The target is an HTH merR-type domain-containing protein from Rhodopirellula bahusiensis, and the binder is an 88-residue minibinder.

Target sequence: MPHDIDLTSVGRIAGQFQTPVTRLMSIIEQLNIVPQQRLNGVGYYHPNDVERIAAVLRERSGNTIPTMDRQGIQ

Starting binder sequence: MLEEFRRKVRENREEFKRLVREQLRIIRSLGLRLTRRALIEVNIYALAQEYLSKHRGISSPEEVAEFLRRNPEIYRFLEEFARELMNQ

A model of the two together, with the target as the first chain:
């Protein structure tokens, strides 16, 4: 009954959101996300981190709630 | 490009089967218990990296990931092939 780990590669994330890998890596760095595991040099991410990345990608691709970047001004 | 990719991968089947076994050994040695989905994905990358480094001079993980992103039909083939090799 062990809890198997479900991880998602950087490449799968890039493909899912149709985003160049270099741009995706920049977002991951900006969010200070560290891969849960690195195998053969490829970063693998926990589903919670994938959701954080996905939120940024949706925001920047025009699905953005416009007030997020300006709330610090108000 | 898919036909050439498929032919070269299948021509080197025994090498790729050894690669899949080595990936499983490495994962076990790290104490990881991956879901089948995650394990398949690890093997997709190992297979892609071996092919691309040998035949295209591409070895960086980021370049491999970008290649697979731009070539979803190759990704799907590798997924099927990885499943096949894992079942042997």
């Amino acid at each position: 009954m062990p809890h198997d780990i479900d991880l998602t590669s950087v490449g799968r994330i890039a493909g899912q959101f149709q985003t160049p890998v270099t741009r995706l890596m920049s977002i991951i760095e900006q969010l200070n996300i560290v891969p849960q595991q690195r195998l053969n040099g490829v970063g693998y991410y926990h589903p919670n981190d994938v959701e954080r990345i996905a939120a940024v990608l949706r925001e920047r691709s025009g699905n953005t709630i416009p007030t997020m970047d300006r709330q610090g001004i108000q | 490009m898919l036909e050439e990719f498929r032919r070269k991968v299948r021509e080197n089947r025994e090498e790729f089967k050894r690669l899949v076994r080595e990936q499983l050994r490495i994962i076990r040695s790290l104490g990881l218990r991956l879901t089948r989905r995650a394990l398949i994905e690890v093997n997709i990358y190992a297979l892609a990296q071996e092919y691309l480094s040998k035949h295209r001079g591409i070895s960086s993980p980021e370049e491999v990931a970008e290649f697979l992103r731009r070539n979803p039909e190759i990704y799907r083939f590798l997924e099927e092939f990885a499943r096949e090799l894992m079942n042997q």

All structures and binding outcomes described here were computed, not measured, and would need experiments to confirm them.

The first variant carried the mutation L34H, in the loop between the binder's first and second helices. In comparison to the starting design, the binder carrying L34H was predicted to show a large loss of affinity for the target. In the starting design, L34 made only light contact with the target's D4, I5 and L7. The histidine that replaced it had no settled position in the model, so even those contacts could not be relied on. A likely reason is that histidine, a more polar side chain than leucine, was less suited to a spot beside the hydrophobic I5 and L7. The starting design was kept.

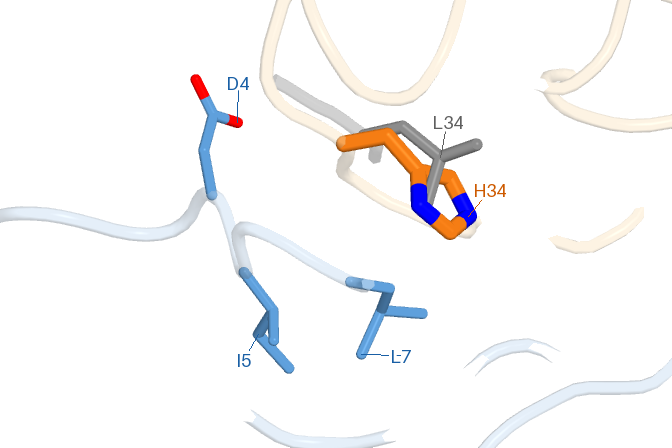
Close-up of L34H, with the old side chain in gray, the new one in orange and the target's D4, I5 and L7 in blue. The close-ups each come from a single predicted structure, whose polar contacts are dashed; the text goes by what most predictions agree on, which may be fewer bonds.

The next variant, again built on the starting design, carried I26K in the first helix. Predicted engagement of the target by the I26K variant intensified, by a plain margin. The original isoleucine had no steady contact with the target, whereas the lysine formed a hydrogen bond to the target's N40, a residue already hydrogen-bonded by the binder's Q23. Elsewhere, the binder's L34 came to rest against L7. The gain probably reflected the exchange of an idle hydrophobic side chain for one able to bond with a polar neighbor. I26K was carried forward, and this binder became the best design so far.

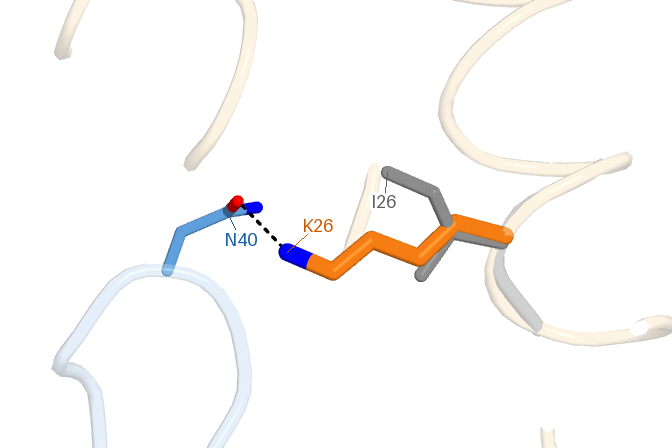
Close-up of I26K, with the target's N40 drawn.

L32H changed another residue of the loop that follows the first helix. L32H on the target: probable impairment, of plain size, according to the prediction. The leucine had lain against the target's Q37. The histidine kept that contact and added a hydrogen bond to the same residue, so the local picture alone did not explain the loss. One change farther away pointed in the other direction: the binder's E41 no longer hydrogen-bonded to the backbone of S9. That may have contributed, but the contacts left the cause uncertain. The best design so far was unchanged.

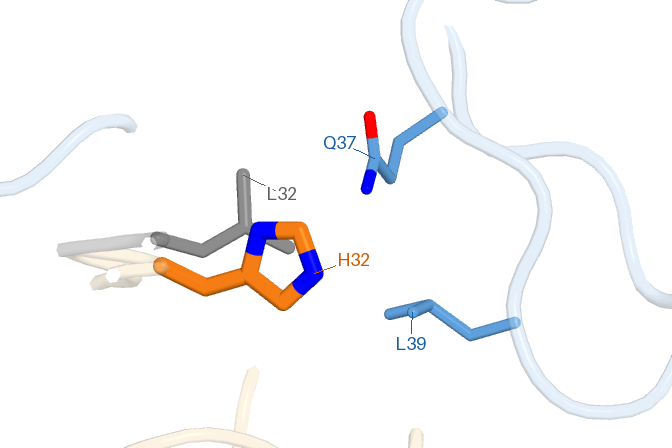
Close-up of L32H, with the target's Q37 and L39 drawn.

L34E returned to the loop position examined in the first variant, now in the binder carrying I26K. Our model estimated that L34E strongly diminished binding. Before the mutation, L34 rested against the target's L7. The glutamate had no settled position, and that contact was lost. As with histidine, the probable difficulty was polarity, here with a negative charge added: an acidic side chain has little to offer a hydrophobic leucine. The mutation was not carried forward.

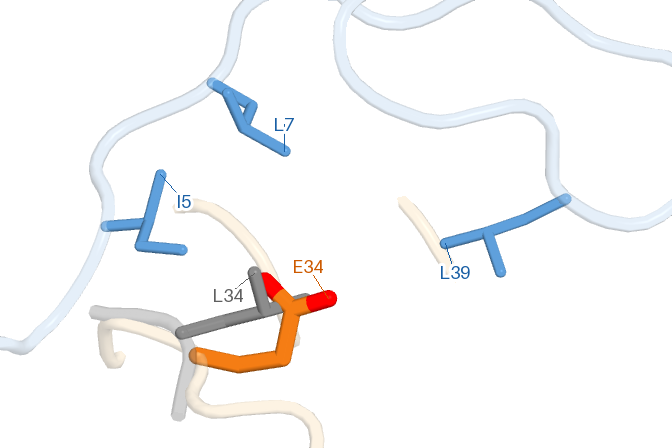
Close-up of L34E, with the variant laid onto the earlier design's pose and the target's I5, L7 and L39 drawn.

The following variant combined L34Q + Y45N + A65G, placing one mutation in the loop, one in the second helix and one in the third. Predicted binding affinity following L34Q + Y45N + A65G turned out much lower than that of the best design so far. Three contacts were at stake. L34 had rested against L7; Y45 had lain against S9 and V42 and hydrogen-bonded to the backbone of G11; and A65 had touched V21. None of the three new side chains had a settled position. The loss at L34 resembled what had followed the other two polar replacements there, but this combination could not show how much each mutation contributed. In particular, it did not establish that Y45N or A65G was harmful on its own. The best design so far stayed in place.

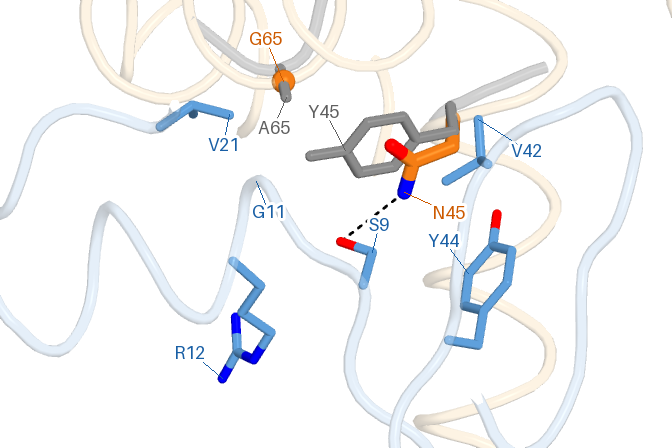
Close-up of Y45N and A65G, with the target's S9, G11, R12, V21, V42 and Y44 drawn.

R37Q altered a residue near the start of the second helix. In comparison to the best design so far, the binder carrying R37Q was predicted to show a plain loss of affinity for the target. The arginine had formed a salt bridge with the target's D6 and a hydrogen bond to the backbone of L7, although it also sat close to the like-charged R12. Glutamine kept only a slight contact with R12. The binder's T35 also lost its hydrogen bond to D6, and E41 its contact with Y44, while L34 gained a contact with I5. Removing the positive charge eased the repulsion from R12 but also gave up the attraction to D6, which was probably the more costly change. R37 was retained.

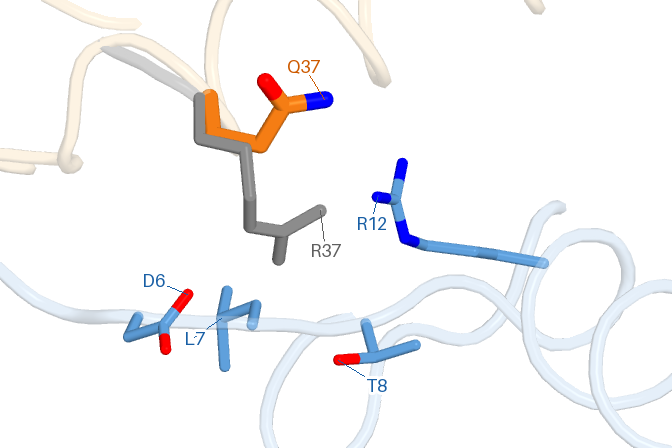
Close-up of R37Q, with the target's D6, L7, T8 and R12 drawn.

E66K reversed the charge of a residue in the third helix. Predicted engagement of the target by the E66K variant waned, again by a plain margin. The glutamate side chain had hydrogen-bonded to the backbone of the target's V21; the lysine had only a faint contact with T22. Several neighboring interactions disappeared as well: the salt bridge between the binder's R33 and D4, the contact of A65 with V21, and that of R69 with T19. Loss of the hydrogen bond to V21 was a plausible cause, though the wider losses meant that it need not have been the only one. The best design so far kept its glutamate.

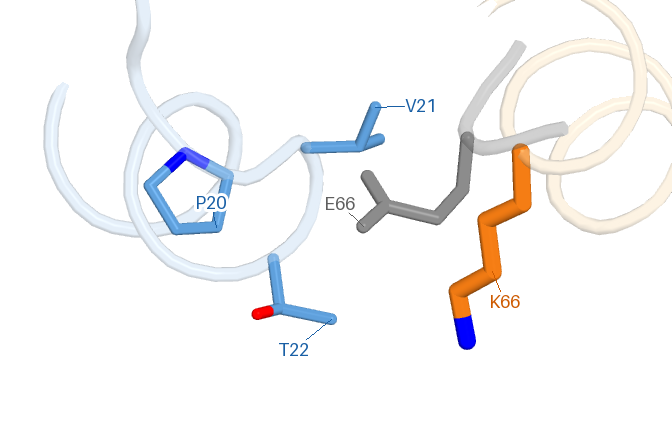
Close-up of E66K, with the target's P20, V21 and T22 drawn.

R37F placed an aromatic side chain where the arginine of the second helix had been. R37F on the target: probable impairment, a plain one in the prediction. Phenylalanine lay against the target's R12, but the salt bridge with D6 and the hydrogen bond to the backbone of L7 were gone. L34 gained a contact with I5, while E41 lost its contact with Y44 and Y45 its hydrogen bond to the backbone of G11. A neutral, hydrophobic ring cannot replace a positive charge beside an aspartate, which is probably why the new contact with R12 did not compensate. The mutation was dropped.

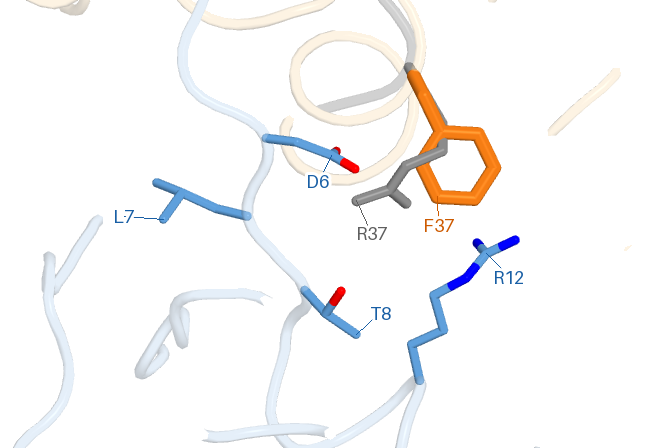
Close-up of R37F, with the target's D6, L7, T8 and R12 drawn.

R37K was a milder substitution at the same position, since lysine keeps the positive charge. Our model estimated that R37K diminished binding, once more by a plain margin. Despite its charge, the lysine made only slight contact with D6 and did not keep the hydrogen bond to the backbone of L7. There were gains elsewhere: L34 met I5, E41 formed a salt bridge with R12, and Y75 lay against R12. Against these stood the loss of the R33 salt bridge with D4, of E41's hydrogen bond to the backbone of S9, and of its contact with Y44. Charge alone therefore did not appear to be enough at position 37; the arginine's additional hydrogen bonding probably mattered too. The best design so far remained the binder carrying I26K.

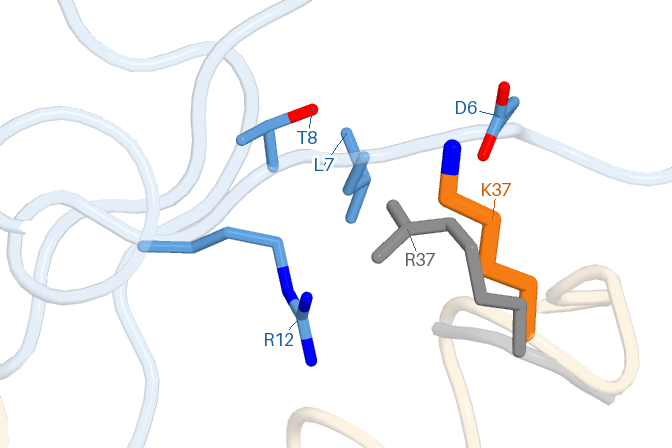
Close-up of R37K, with the target's D6, L7, T8 and R12 drawn.

E41D shortened an acidic side chain in the second helix while preserving its charge. Predicted binding affinity following E41D turned out much higher. The glutamate had hydrogen-bonded to both the side chain and the backbone of the target's S9 and had lain against S9, R12 and Y44. The aspartate kept both hydrogen bonds and its contacts with S9 and R12, gave up Y44, and added a salt bridge with R12. Nearby, R37 exchanged its hydrogen bond to the backbone of L7 for one to T8, and its own backbone hydrogen-bonded to R12. A38 also came to rest against L7. Pairing of the opposite charges on D41 and R12 may have helped, but the rearrangement around it made the source of so large a gain hard to isolate. E41D was carried forward alongside I26K, giving a new best design so far.

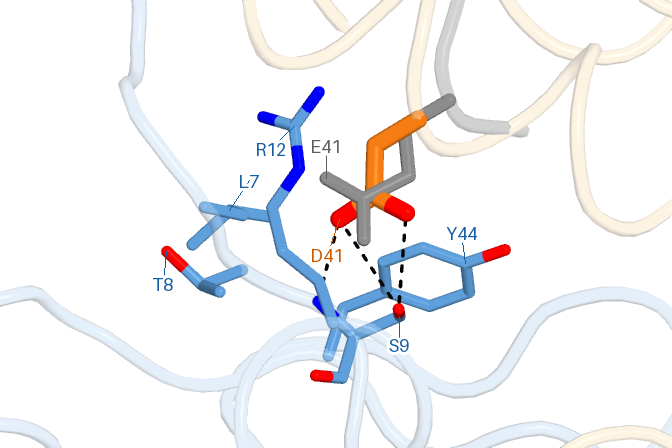
Close-up of E41D, with the target's L7, T8, S9, R12 and Y44 drawn.

I40V trimmed a hydrophobic side chain in the second helix. In comparison to the best design so far, the binder carrying I40V was predicted to show no real change in affinity for the target. Both the isoleucine and the valine made only slight contact with the target's R12. The binder's E79 gained a salt bridge with R12, yet this brought no clear predicted benefit. With so little contact at position 40 before or after, a small change in hydrophobic bulk probably had little to act on. The variant was not carried forward.

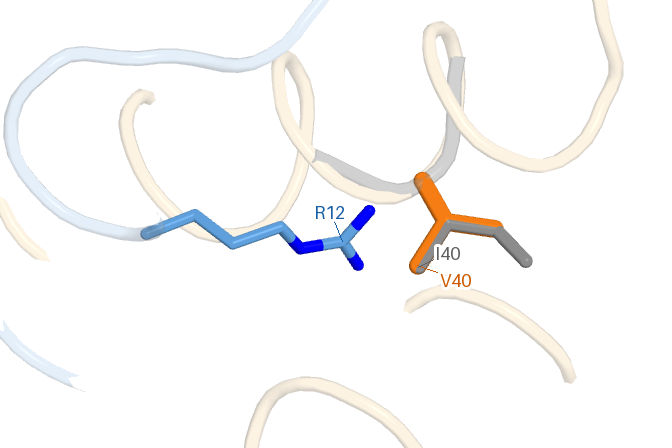
Close-up of I40V, with the target's R12 drawn.

R69S replaced a long, charged side chain in the third helix with a short, neutral one. Predicted engagement of the target by the R69S variant waned greatly. The arginine had lain against A14, G15, Q18, T19 and P20, with hydrogen bonds to Q18 from both its side chain and its backbone. The serine touched only A14. E66 gained a contact with V21, but R37 lost its backbone hydrogen bond to R12, D41 its salt bridge with R12, and A65 its contact with V21. Serine was probably too small to span the surface that the arginine had covered. The best design so far kept R69.

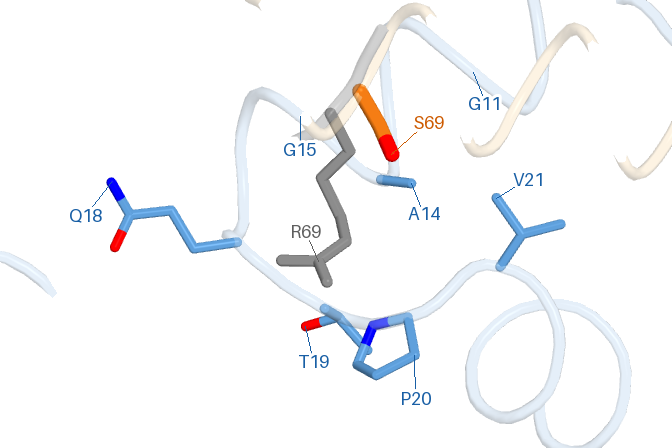
Close-up of R69S, with the target's G11, A14, G15, Q18, T19, P20 and V21 drawn.

The next variant combined S53A + S59T + A65V, in the second helix, a loop and the third helix respectively. S53A + S59T + A65V on the target: a probable wash, as predicted. Positions 53 and 59 had no steady contact with the target before or after mutation. At position 65, the alanine had touched only V21, whereas the valine reached V10, G11, V21 and V42. A38 also gained a contact with D6, but Y45 and P61 both lost theirs with V42. The added hydrophobic contact may have been offset by those losses, although the combination did not reveal the effect of any single mutation. The best design so far was unchanged.

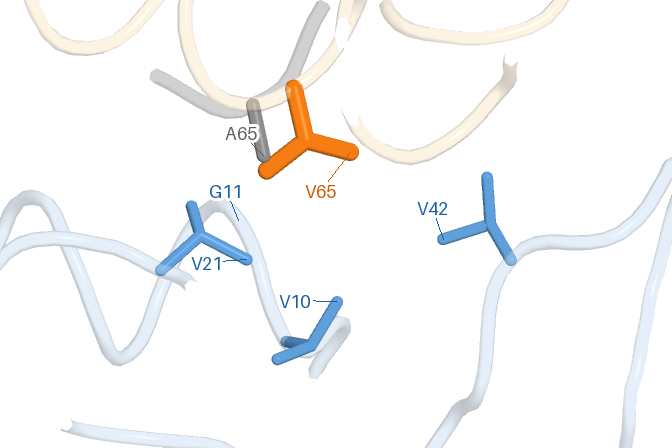
Close-up of A65V, with the target's V10, G11, V21 and V42 drawn.

E14R reversed a charge in the first helix. Our model estimated that E14R did not change binding appreciably. Neither the glutamate nor the arginine had a steady contact with the target, and no other contact was recorded as changing. The simplest inference was that this side chain lay too far from the target for its charge to matter much. The mutation was not carried forward.

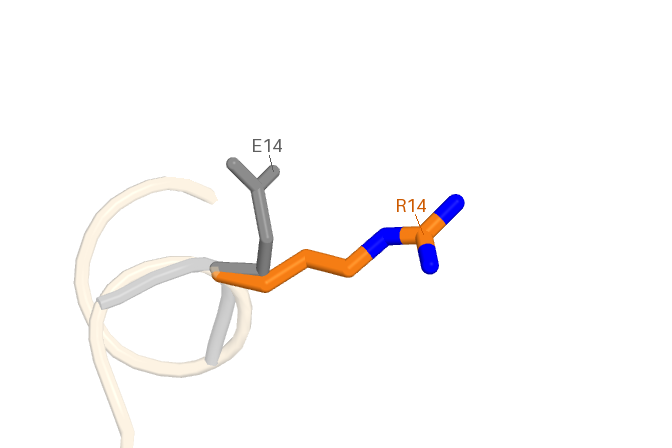
Close-up of E14R, with the old binder laid onto the new pose and no target residue close enough to be drawn.

D41S returned to the second-helix position where aspartate had replaced glutamate. Predicted binding affinity following D41S turned out much lower. The aspartate's two hydrogen bonds to S9, one to its side chain and one to its backbone, were lost, as was its salt bridge with R12. The serine had only faint contact with S9 and Y44. The effects extended to R37, which lost its backbone hydrogen bond to R12, and to R69, which lost its side-chain hydrogen bond to Q18 and its packing there. Serine is polar but uncharged, so it could not replace the charge pairing with R12, a probable part of the loss. D41 was retained.

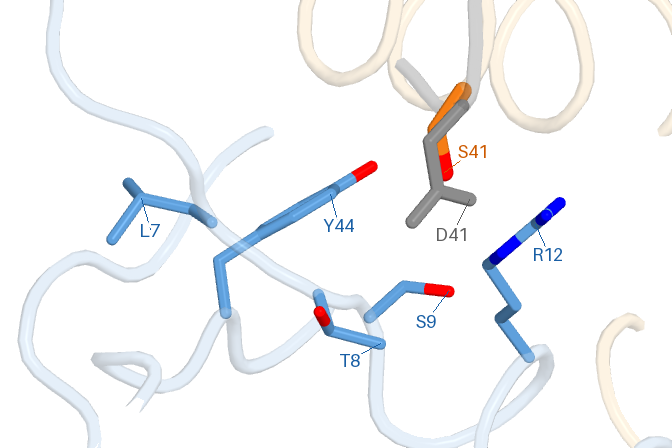
Close-up of D41S, with the target's L7, T8, S9, R12 and Y44 drawn.

I40Q introduced a polar side chain at the second-helix position previously changed to valine. In comparison to the best design so far, the binder carrying I40Q was predicted to show no real change in affinity for the target. Like isoleucine and valine, glutamine made only slight contact with R12. The binder's A65 lost its contact with V21, without a clear predicted penalty. The results at position 40 suggested that the interface depended little on whether this side chain was polar or hydrophobic. The best design so far stood.

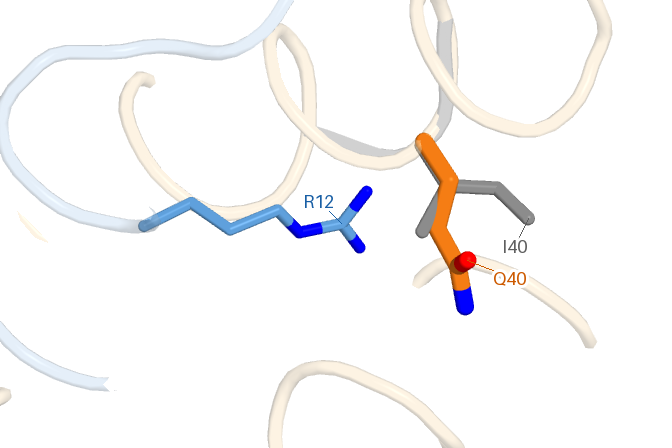
Close-up of I40Q, with the target's R12 drawn.

E62L exchanged an acidic residue for a hydrophobic one in the third helix. Predicted engagement of the target by the E62L variant persisted essentially unchanged. The glutamate had lain against V21; the leucine kept that contact and added M25. E66 also gained a contact with V21, while P61 lost one with V42. Leucine suited these hydrophobic neighbors, but the extra contact was probably too modest, or too nearly balanced by the loss at P61, to shift the prediction. The mutation was not carried forward.

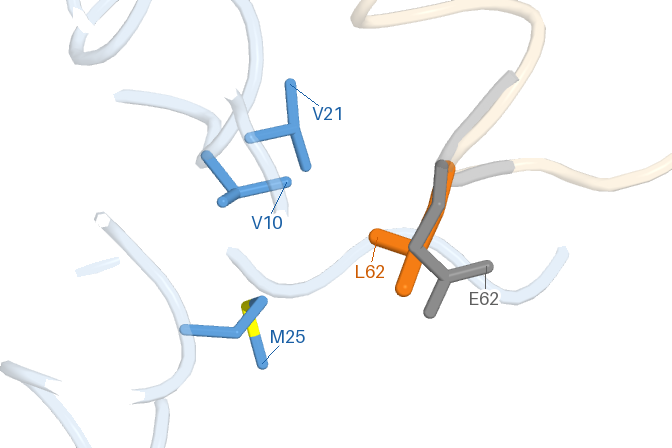
Close-up of E62L, with the target's V10, V21 and M25 drawn.

A38H put a much larger side chain near the start of the second helix. A38H on the target: probable impairment, and a large one in the prediction. The alanine had rested against the target's L7, while the histidine had no settled position. Histidine is both bulkier and more polar than alanine, and either property could have made it a poor neighbor for L7 in a space that a small side chain had filled. The best design so far kept A38.

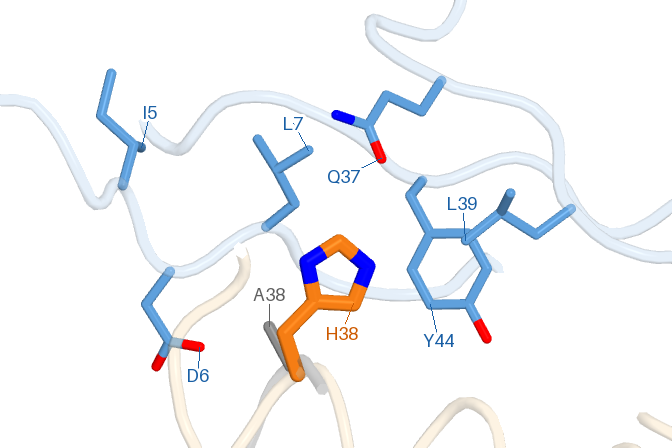
Close-up of A38H, with the target's I5, D6, L7, Q37, L39 and Y44 drawn.

Another variant combined L30I + Y45N + E62N, with mutations in the first, second and third helices. Our model estimated that L30I + Y45N + E62N boosted binding by a plain margin. At position 30, leucine had only brushed Q37 and L39, whereas isoleucine lay against Q37. At position 45, tyrosine had been in contact with S9, G11 and V42; asparagine instead hydrogen-bonded to S9 and Y44. At position 62, asparagine kept the contact with V21. A38 gained a contact with D6, and E66 one with V21. There were losses too: D41 gave up its salt bridge with R12, and R69 its side-chain hydrogen bond to Q18 and its packing there. The polar contacts made by N45 may have contributed, but the three mutations were not tested separately, so none could be credited. All three were carried forward, and the binder became the new best design.

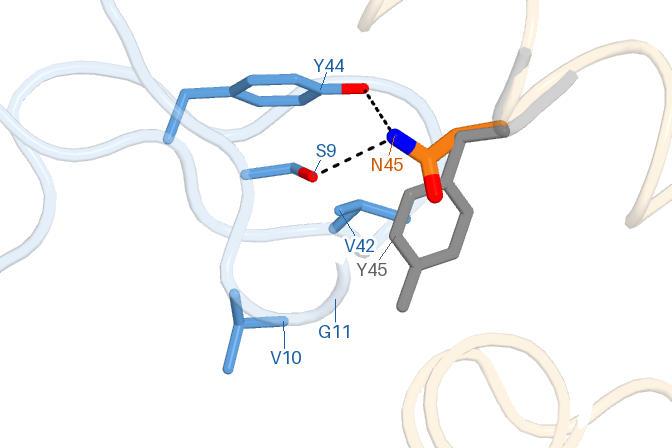
Close-up of Y45N, with the target's S9, V10, G11, V42 and Y44 drawn.

That binder was the overall best. It differed from the starting design by I26K + L30I + E41D + Y45N + E62N, and its predicted affinity was much higher than that of the start.

Final binder sequence: MLEEFRRKVRENREEFKRLVREQLRKIRSIGLRLTRRALIDVNINALAQEYLSKHRGISSPNEVAEFLRRNPEIYRFLEEFARELMNQ

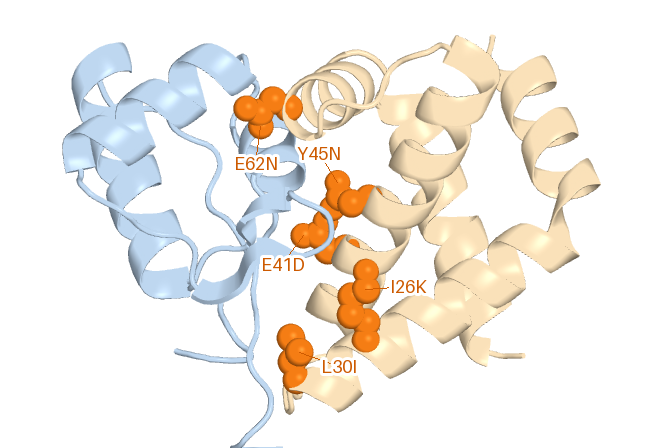
The whole final complex, with the target in pale blue, the binder in pale orange and the side chains that differ from the start as orange spheres.

Taken together, the predictions favored a binder that matched a mixed surface on this target, with hydrophobic contacts set among charged and polar ones. In the loop after the first helix, they favored leucine at position 34, against the target's L7; histidine and glutamate each brought a large predicted loss, and glutamine appeared in a combination that did the same. Leucine was also preferred to histidine at position 32, though the contacts did not show why. Alanine at position 38 suited the space beside L7 and D6, where histidine did not.

Charge mattered most clearly in the second helix. The predictions favored arginine at position 37, near D6, over glutamine, phenylalanine and even lysine, although those comparisons were made before E41D was introduced. At position 41 they favored aspartate, which hydrogen-bonded to S9, over both glutamate and serine. Its salt bridge with R12 may have helped, but the final design was predicted to bind better without it, so that bridge should not be treated as essential.

In the third helix, the predictions favored a long arginine at position 69, spread across A14, T19 and P20, and glutamate rather than lysine at position 66, where it hydrogen-bonded to the backbone of V21. In the first helix, lysine at position 26 was favored for its hydrogen bond to N40. Isoleucine at position 30, asparagine at 45 and asparagine at 62 were favored only as a group. Y45N had also appeared in a combination with a large predicted loss, so its own effect remained open.

Positions 14 and 40 tolerated the changes tried and offered little leverage. The patterns to avoid were polar replacements for L34, a bulky side chain at position 38, loss of the arginine at 37 or 69, and loss of the acidic side chain at 41. Nor did additional contacts guarantee a better prediction: extra hydrophobic reach in the third helix, from E62L alone or from A65V in combination, left the predicted affinity about where it was.